# Reading a nanobody interface on a Lachnospiraceae nucleotidyltransferase domain protein

Our target is a nucleotidyltransferase domain protein from Lachnospiraceae. Its binding site is built from helices rich in glutamate and aspartate, an adjoining loop and a stretch of strand.

Target sequence: MQTFANTGIKTEVIDEIISFAKKHDIHCVILFGSRARGDFKRTSDIDIAASGGDFDRFALDVDEETSTLLEFDIVDLDRDMQDALRESIRREGKILFEKV

Starting nanobody: DVQLVESGGGLVQPGGSLRLSCAASGFTFSDYKTGWFRQAPGKEREFIGAITSRFSKTYYEVSEKGRFTISRDNSKNTLYLQMNSLRPEDTAVYYCAALNKRSYRPREEYWGQGTLVTVSS

Every structure and outcome here comes from computational prediction of the interface, and none is measured. Each mutant is made from the best design so far, the incumbent, and compared with it. Mutations are always in the binder, and numbering runs sequentially along each chain, without an antibody scheme.

## CDR2 against the acidic helices and the loop

Does p.Tyr59Trp improve binding, or is it a liability? It is predicted to improve binding, and this mutant becomes the incumbent. The binder's Tyr59 rests against target Ser67 and Thr68 and hydrogen-bonds to the Thr68 backbone. Tryptophan gives up that bond but keeps the packing and extends it to target Leu69, while binder Lys57 settles against target Glu16. Covering the loop with a broader ring seems to be worth more than the hydrogen bond.

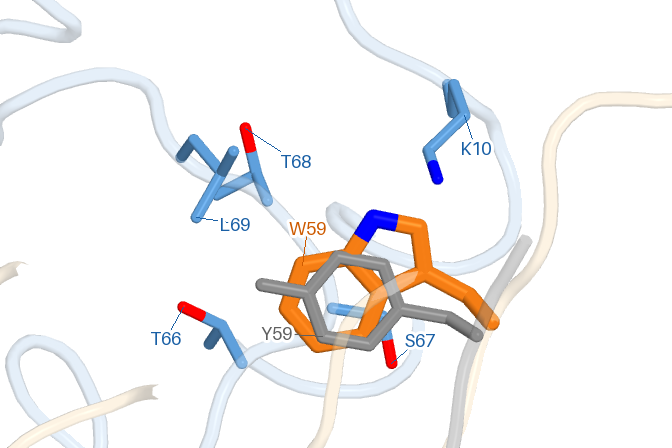
The p.Tyr59Trp site, with the old side chain in gray, the new one in orange, and target residues including Ser67, Thr68 and Leu69 in blue. Only one of the repeated predictions is pictured each time, with dashes for its possible hydrogen bonds; the discussion ignores those that don't recur across predictions.

Does the p.Lys57Asn mutant still hold onto the target as well as before? No, it is predicted to hold on less well, so lysine stays. Binder Lys57 forms salt bridges with target Glu12 and Glu16. Asparagine, shorter and uncharged, loses them and only grazes target Glu65. Reach and positive charge probably both matter here.

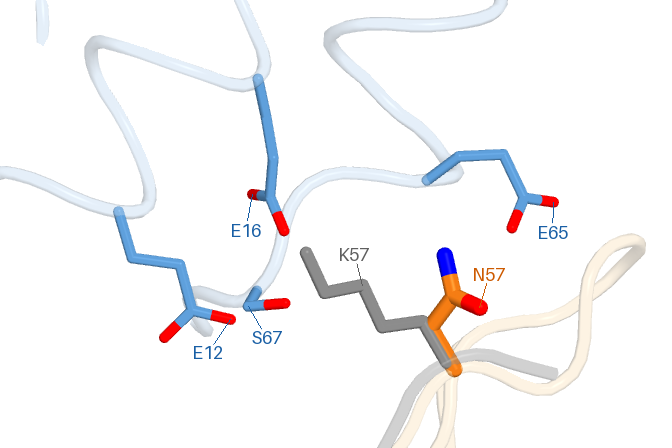
The p.Lys57Asn site with target Glu12, Glu16, Glu65 and Ser67.

Would you rate p.Arg54Gly as positive, negative or null for affinity? Negative, most likely, on this prediction. Binder Arg54 pairs its charge with an acidic cluster on the target: Asp61, Glu64 and Glu65. Glycine keeps only the backbone hydrogen bond to Glu65. The damage also spreads next door, where binder Phe55 loses its contacts with target Phe20 and Glu65.

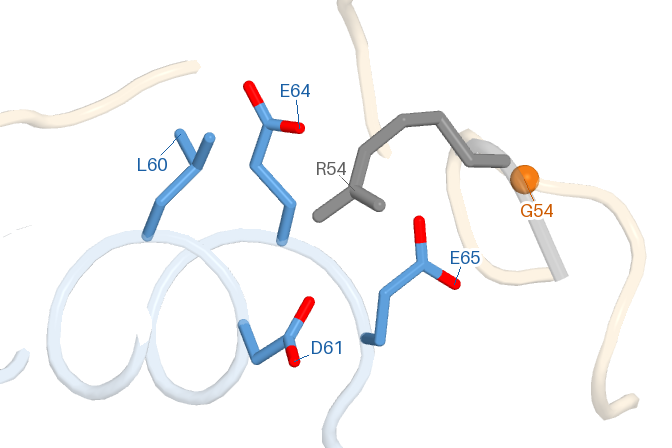
The p.Arg54Gly site with target Leu60, Asp61, Glu64 and Glu65.

Is p.Arg54Ala, then, a help or a liability? It is predicted to be a severe liability. Alanine cannot make arginine's salt bridges either, and this time the binder cannot be placed reliably on the target. Glycine's flexible backbone may explain its milder penalty, but we have no contacts to check that against.

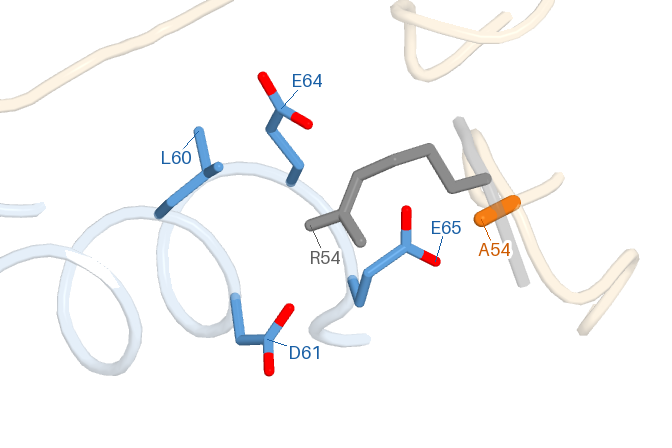
The p.Arg54Ala site with target Leu60, Asp61, Glu64 and Glu65.

With p.Thr52Gln, does the binder keep its grip? No, its modelled grip is far weaker. Binder Thr52 lies against target Glu65 and hydrogen-bonds to it. Glutamine can also donate a hydrogen bond, yet it gives no trustworthy complex. Its longer side chain plausibly overshoots a partner that threonine meets at close range.

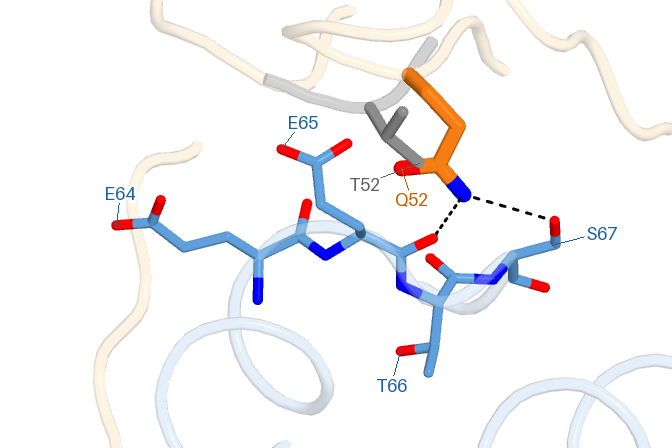
The p.Thr52Gln site with target Glu64, Glu65, Thr66 and Ser67.

## CDR3 around the target's Leu69 and Phe55

How would you rate p.Leu99Trp/p.Ser103Arg for affinity: positive, negative or null? Positive, the prediction says, and both mutations pass into the incumbent. At binder position 99, tryptophan takes over leucine's contact with target Leu69, offering a larger nonpolar face. Binder Ser103 hydrogen-bonds to the backbone of target Phe72 and Ile74, whereas arginine leans on the target's Phe55 and forms a salt bridge with its Asp56.

Elsewhere, binder Asp31 no longer sits near the like-charged target Glu64, although binder Lys33 gives up hydrogen bonds to the target's Asp63 backbone and Thr66. Both mutations make chemical sense, but because they arrive together, neither can claim the gain alone.

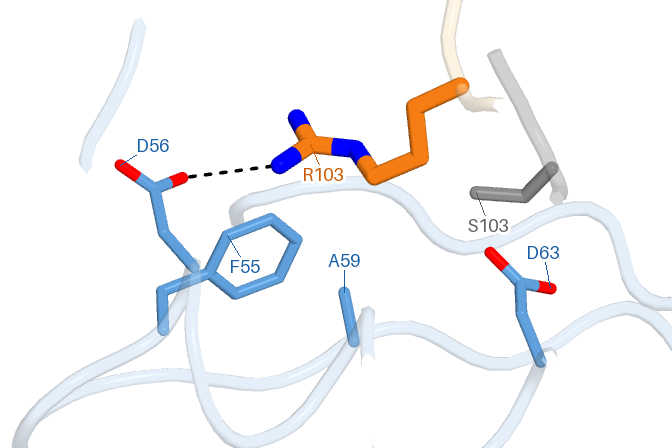
The p.Ser103Arg site with target Phe55, Asp56, Ala59 and Asp63, the old binder laid onto the new pose.

## CDR2 around the target's Glu65

Does p.Ser56Ala improve binding, or is it a liability? Neither; it is computed to be about neutral, and the incumbent keeps serine. Either side chain merely brushes target Glu65, so the hydroxyl appears to contribute little. Changes elsewhere may cancel out: binder Asn100 gains a hydrogen bond to target Glu64, for example, while binder Ser53 loses its backbone bond to that residue.

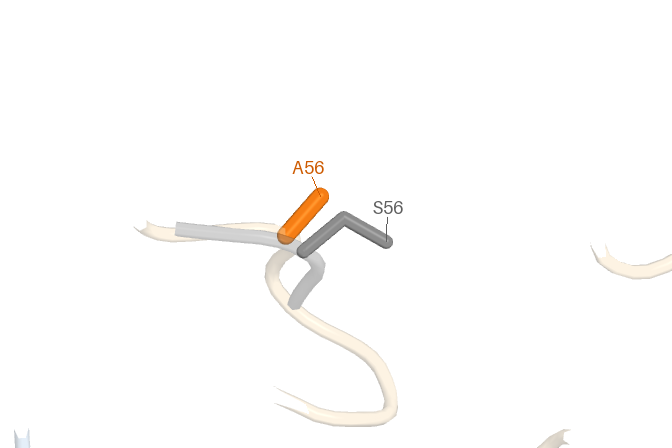
The p.Ser56Ala site, with no target residue close enough to be drawn.

Does the p.Trp59Tyr mutant hold on as well as the incumbent? No, it is expected to hold on far less well. The binder loses the tryptophan lying over target Ser67 and Thr68, and no dependable arrangement emerges. This agrees in direction with our earlier comparison of these residues, but the gap is larger. The changed CDR3 may make the binder more reliant on tryptophan, though the contacts do not show how.

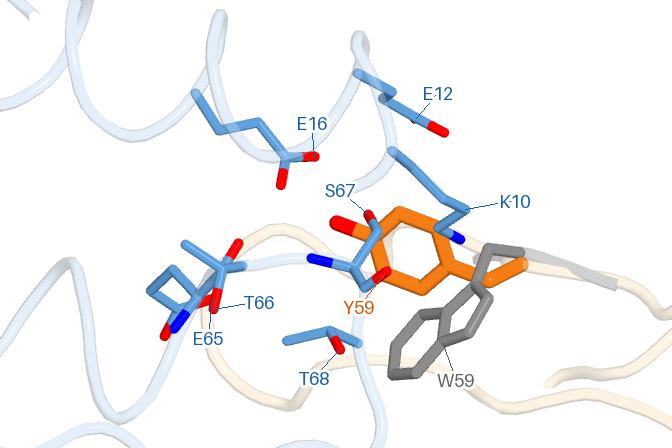
The p.Trp59Tyr mutant laid onto the incumbent's pose, with target residues including Ser67 and Thr68.

Is p.Phe55Lys positive, negative or null for affinity? Most likely negative, and by a wide computed margin. The binder's Phe55 nestles against target Phe20, Asp61 and Glu65, with a backbone hydrogen bond to Glu65. Lysine finds no lasting partner, and a new bond from binder Ser56 to target Glu65 does not compensate. Even on an acidic surface, a positive charge is apparently a poor substitute for a well-seated aromatic ring.

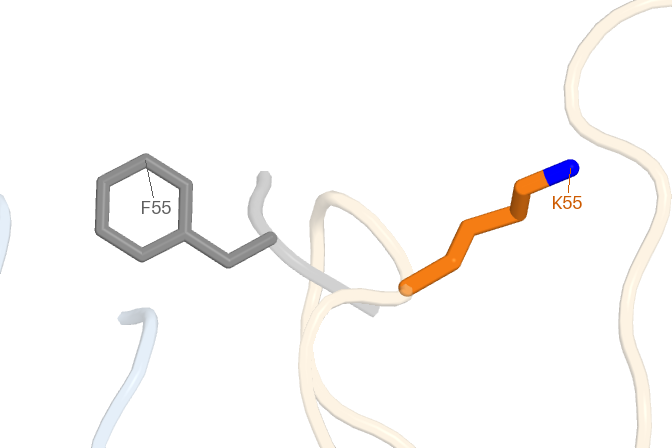
The p.Phe55Lys site, the old binder laid onto the new pose, with no target residue near enough to draw.

Does p.Thr52Ala help binding or hurt it? It hurts predicted binding badly, leaving the binder's placement uncertain. Alanine lacks the hydroxyl that threonine offers target Glu65, along with some of its packing surface. Since the longer glutamine also does poorly, this position seems to need a hydrogen-bond donor on a compact side chain.

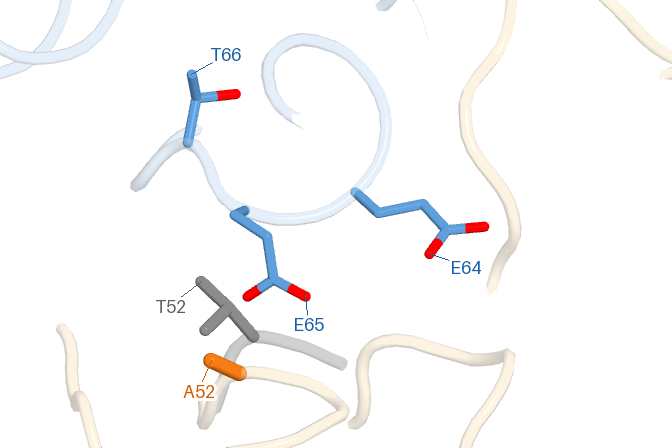
The p.Thr52Ala mutant laid onto the incumbent's pose, with target Glu64, Glu65 and Thr66.

Will the p.Arg54Lys mutant hold the target as firmly as before? No, its predicted hold is much poorer, with no reliable complex to inspect. In the incumbent, binder Arg54 touches target Leu60 and bridges Asp61, Glu64 and Glu65. Lysine keeps the charge but concentrates it at one tip. Arginine's flat guanidinium group can address several carboxylates at once, which is probably what this cluster requires.

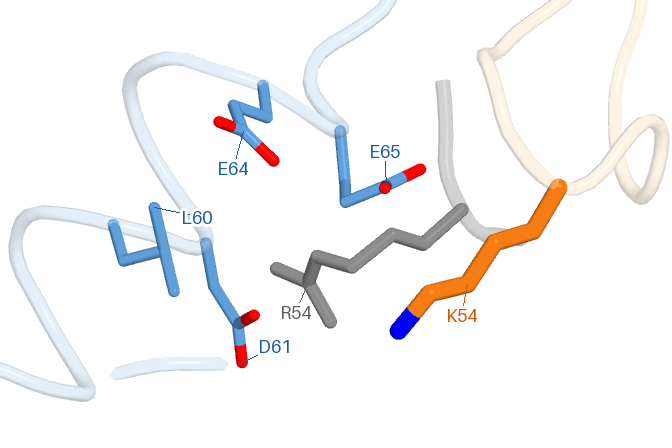
The p.Arg54Lys mutant laid onto the incumbent's pose, with target Leu60, Asp61, Glu64 and Glu65.

## CDR3 at the target's strand

Where would you put p.Arg107Asn for affinity: positive, negative or null? Strongly negative, as modelled. Binder Arg107 lies along target Glu71 and forms a salt bridge with it. Asparagine has neither the length nor the charge to do the same, and the mutant has no convincing docked position. That suggests the pairing anchors CDR3 to the strand.

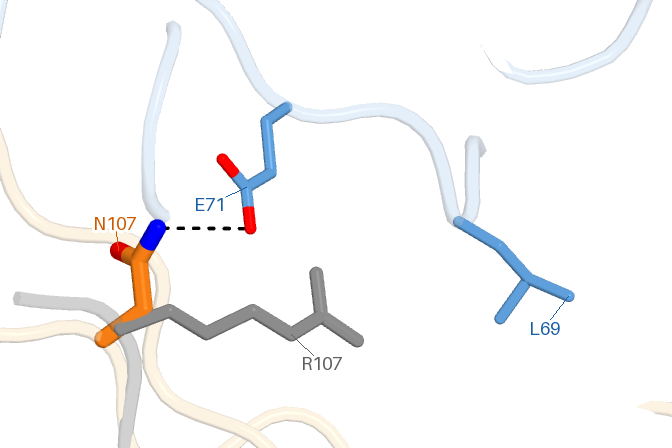
The p.Arg107Asn site with target Leu69 and Glu71.

## CDR2 where helix meets loop

Is p.Thr52Arg/p.Arg54Asn an improvement or a liability? It is a major liability for predicted binding, and the new contacts cannot be read with confidence. The binder still has an arginine in this stretch, but it gives up both the threonine fitted to target Glu65 and the arginine aimed at the acidic cluster. Either loss could be enough, judging by the single mutants.

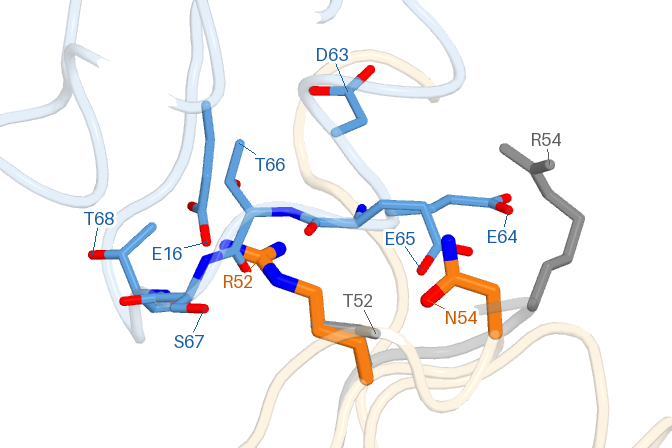
The p.Thr52Arg/p.Arg54Asn mutant laid onto the incumbent's pose, with target residues including Asp63, Glu64 and Glu65.

Does p.Ser53Asn/p.Trp59Thr leave the binder's hold intact? No, the computed hold is far weaker. In the incumbent, binder Ser53 hydrogen-bonds to target Glu64 and Glu65, including a backbone-to-backbone link with Glu64, while Trp59 covers the target's loop. Asparagine might crowd the former spot and threonine might uncover the latter, but the complex is too uncertain to tell.

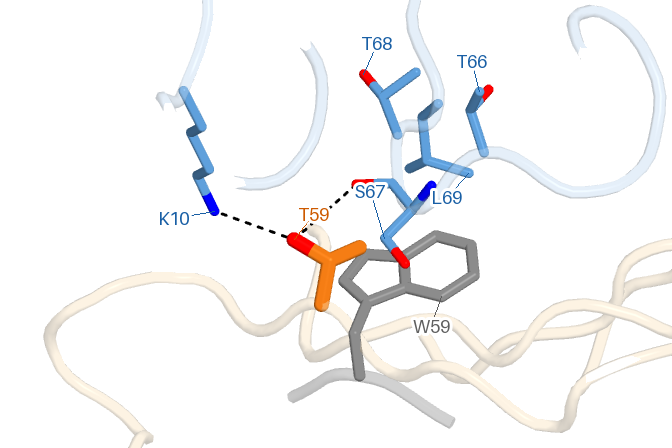
The p.Trp59Thr site in the double mutant, with target Lys10, Thr66, Ser67, Thr68 and Leu69.

How does p.Trp59Thr rate on its own: positive, negative or null? Heavily negative for expected affinity, again without a settled binding position. Threonine is presumably too small to cover target Ser67 and Thr68 as tryptophan does. This mutation suffices for a large loss, so the double mutant tells us little about asparagine at binder position 53.

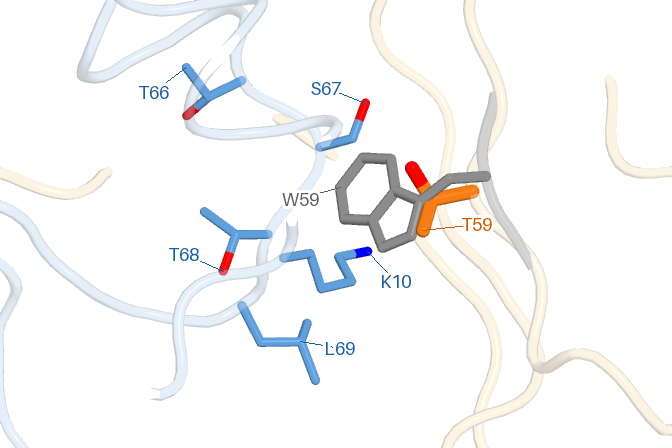
The p.Trp59Thr mutant laid onto the incumbent's pose, with target residues including Ser67, Thr68 and Leu69.

## CDR1

Does p.Lys33Arg strengthen binding, or is it a liability? It is predicted to be a serious liability. Binder Lys33 rests on target Glu64 and hydrogen-bonds to the backbone of Thr66 and Thr68. Arginine keeps those bonds and adds one to the Glu64 backbone, while binder Lys101 gains a bond to the backbone of target Leu70.

But look at CDR2. Binder Ser53 loses its backbone link to target Glu64, and binder Phe55 lifts away from target Phe20 and Asp61. The bulkier arginine appears to make its own bonds at its neighbors' expense.

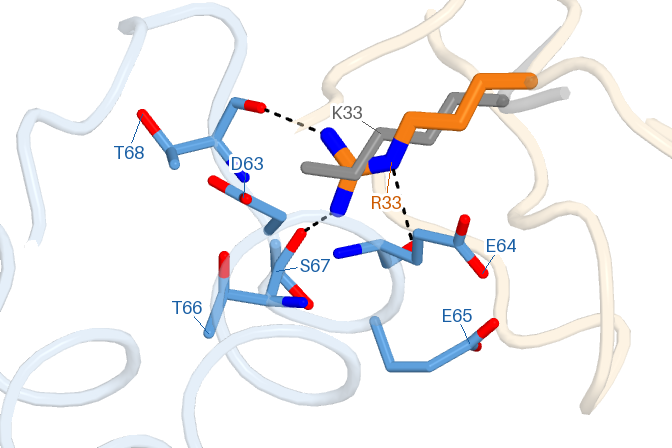
The p.Lys33Arg site with target residues including Asp63, Glu64, Thr66 and Thr68.

Does the p.Phe29Leu mutant still hold onto the target as well as before? Yes, and even better by prediction, so it becomes the incumbent. Neither phenylalanine nor leucine makes a lasting contact with the target, so direct contacts do not explain the gain. Binder Lys33, however, regains its hydrogen bonds to the target's Asp63 backbone and to Thr66. Perhaps the smaller residue lets CDR1 settle in a way that aims the lysine better.

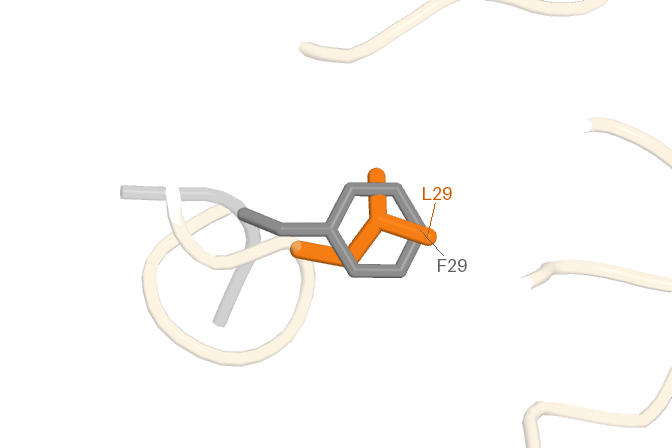
The p.Phe29Leu site, with no target residue close enough to be drawn.

## The interface as a whole

The best design overall carries p.Phe29Leu/p.Tyr59Trp/p.Leu99Trp/p.Ser103Arg. Its predicted binding is far better than that of the starting nanobody, and its interface is modelled with confidence.

Its sequence: DVQLVESGGGLVQPGGSLRLSCAASGFTLSDYKTGWFRQAPGKEREFIGAITSRFSKTWYEVSEKGRFTISRDNSKNTLYLQMNSLRPEDTAVYYCAAWNKRRYRPREEYWGQGTLVTVSS

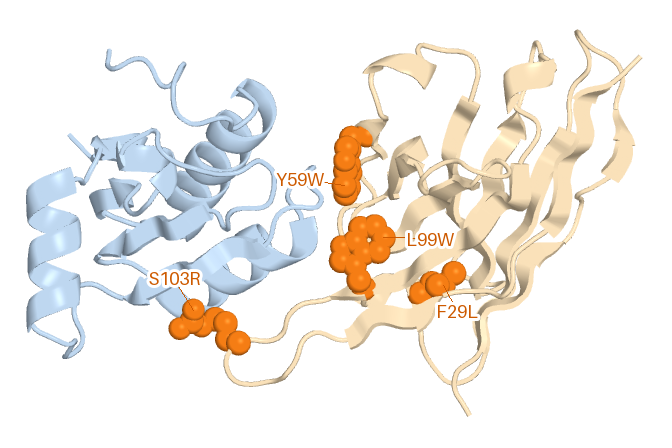
The whole complex, with the target in pale blue, the binder in pale orange and the side chains that differ from the start as orange spheres.

So what does this target want from a binder? Above all, the predictions favor a CDR2 fitted closely around target Glu65: a compact hydroxyl side chain at binder position 52, arginine at 54 for the acidic cluster, and an aromatic ring at 55 against target Phe20. They also favor lysine at 57, reaching target Glu12 and Glu16, and tryptophan at 59, covering target Ser67 and Thr68. Binder position 56 accepts serine or alanine.

In CDR1, the predictions prefer Lys33 for bonding to the target's backbone, with Leu29 probably helping indirectly. In CDR3, they favor Arg107 opposite target Glu71, and Trp99 and Arg103 as a pair. Trp99 joins the framework's Phe37 and Phe47 around target Leu69. Arg103 lies on the target's Phe55 and, in the best design, bonds to the backbone of target Ile74 without the earlier salt bridge to Asp56.

The predictions argue against shortening the charged anchors, shrinking Trp59, or making Thr52 longer or smaller. They also warn against treating positive charges as interchangeable: lysine at binder position 54 or 55 and arginine at 33 all fare much worse. Acidic as this site is, it seems to reward charge only when the side chain's shape fits too.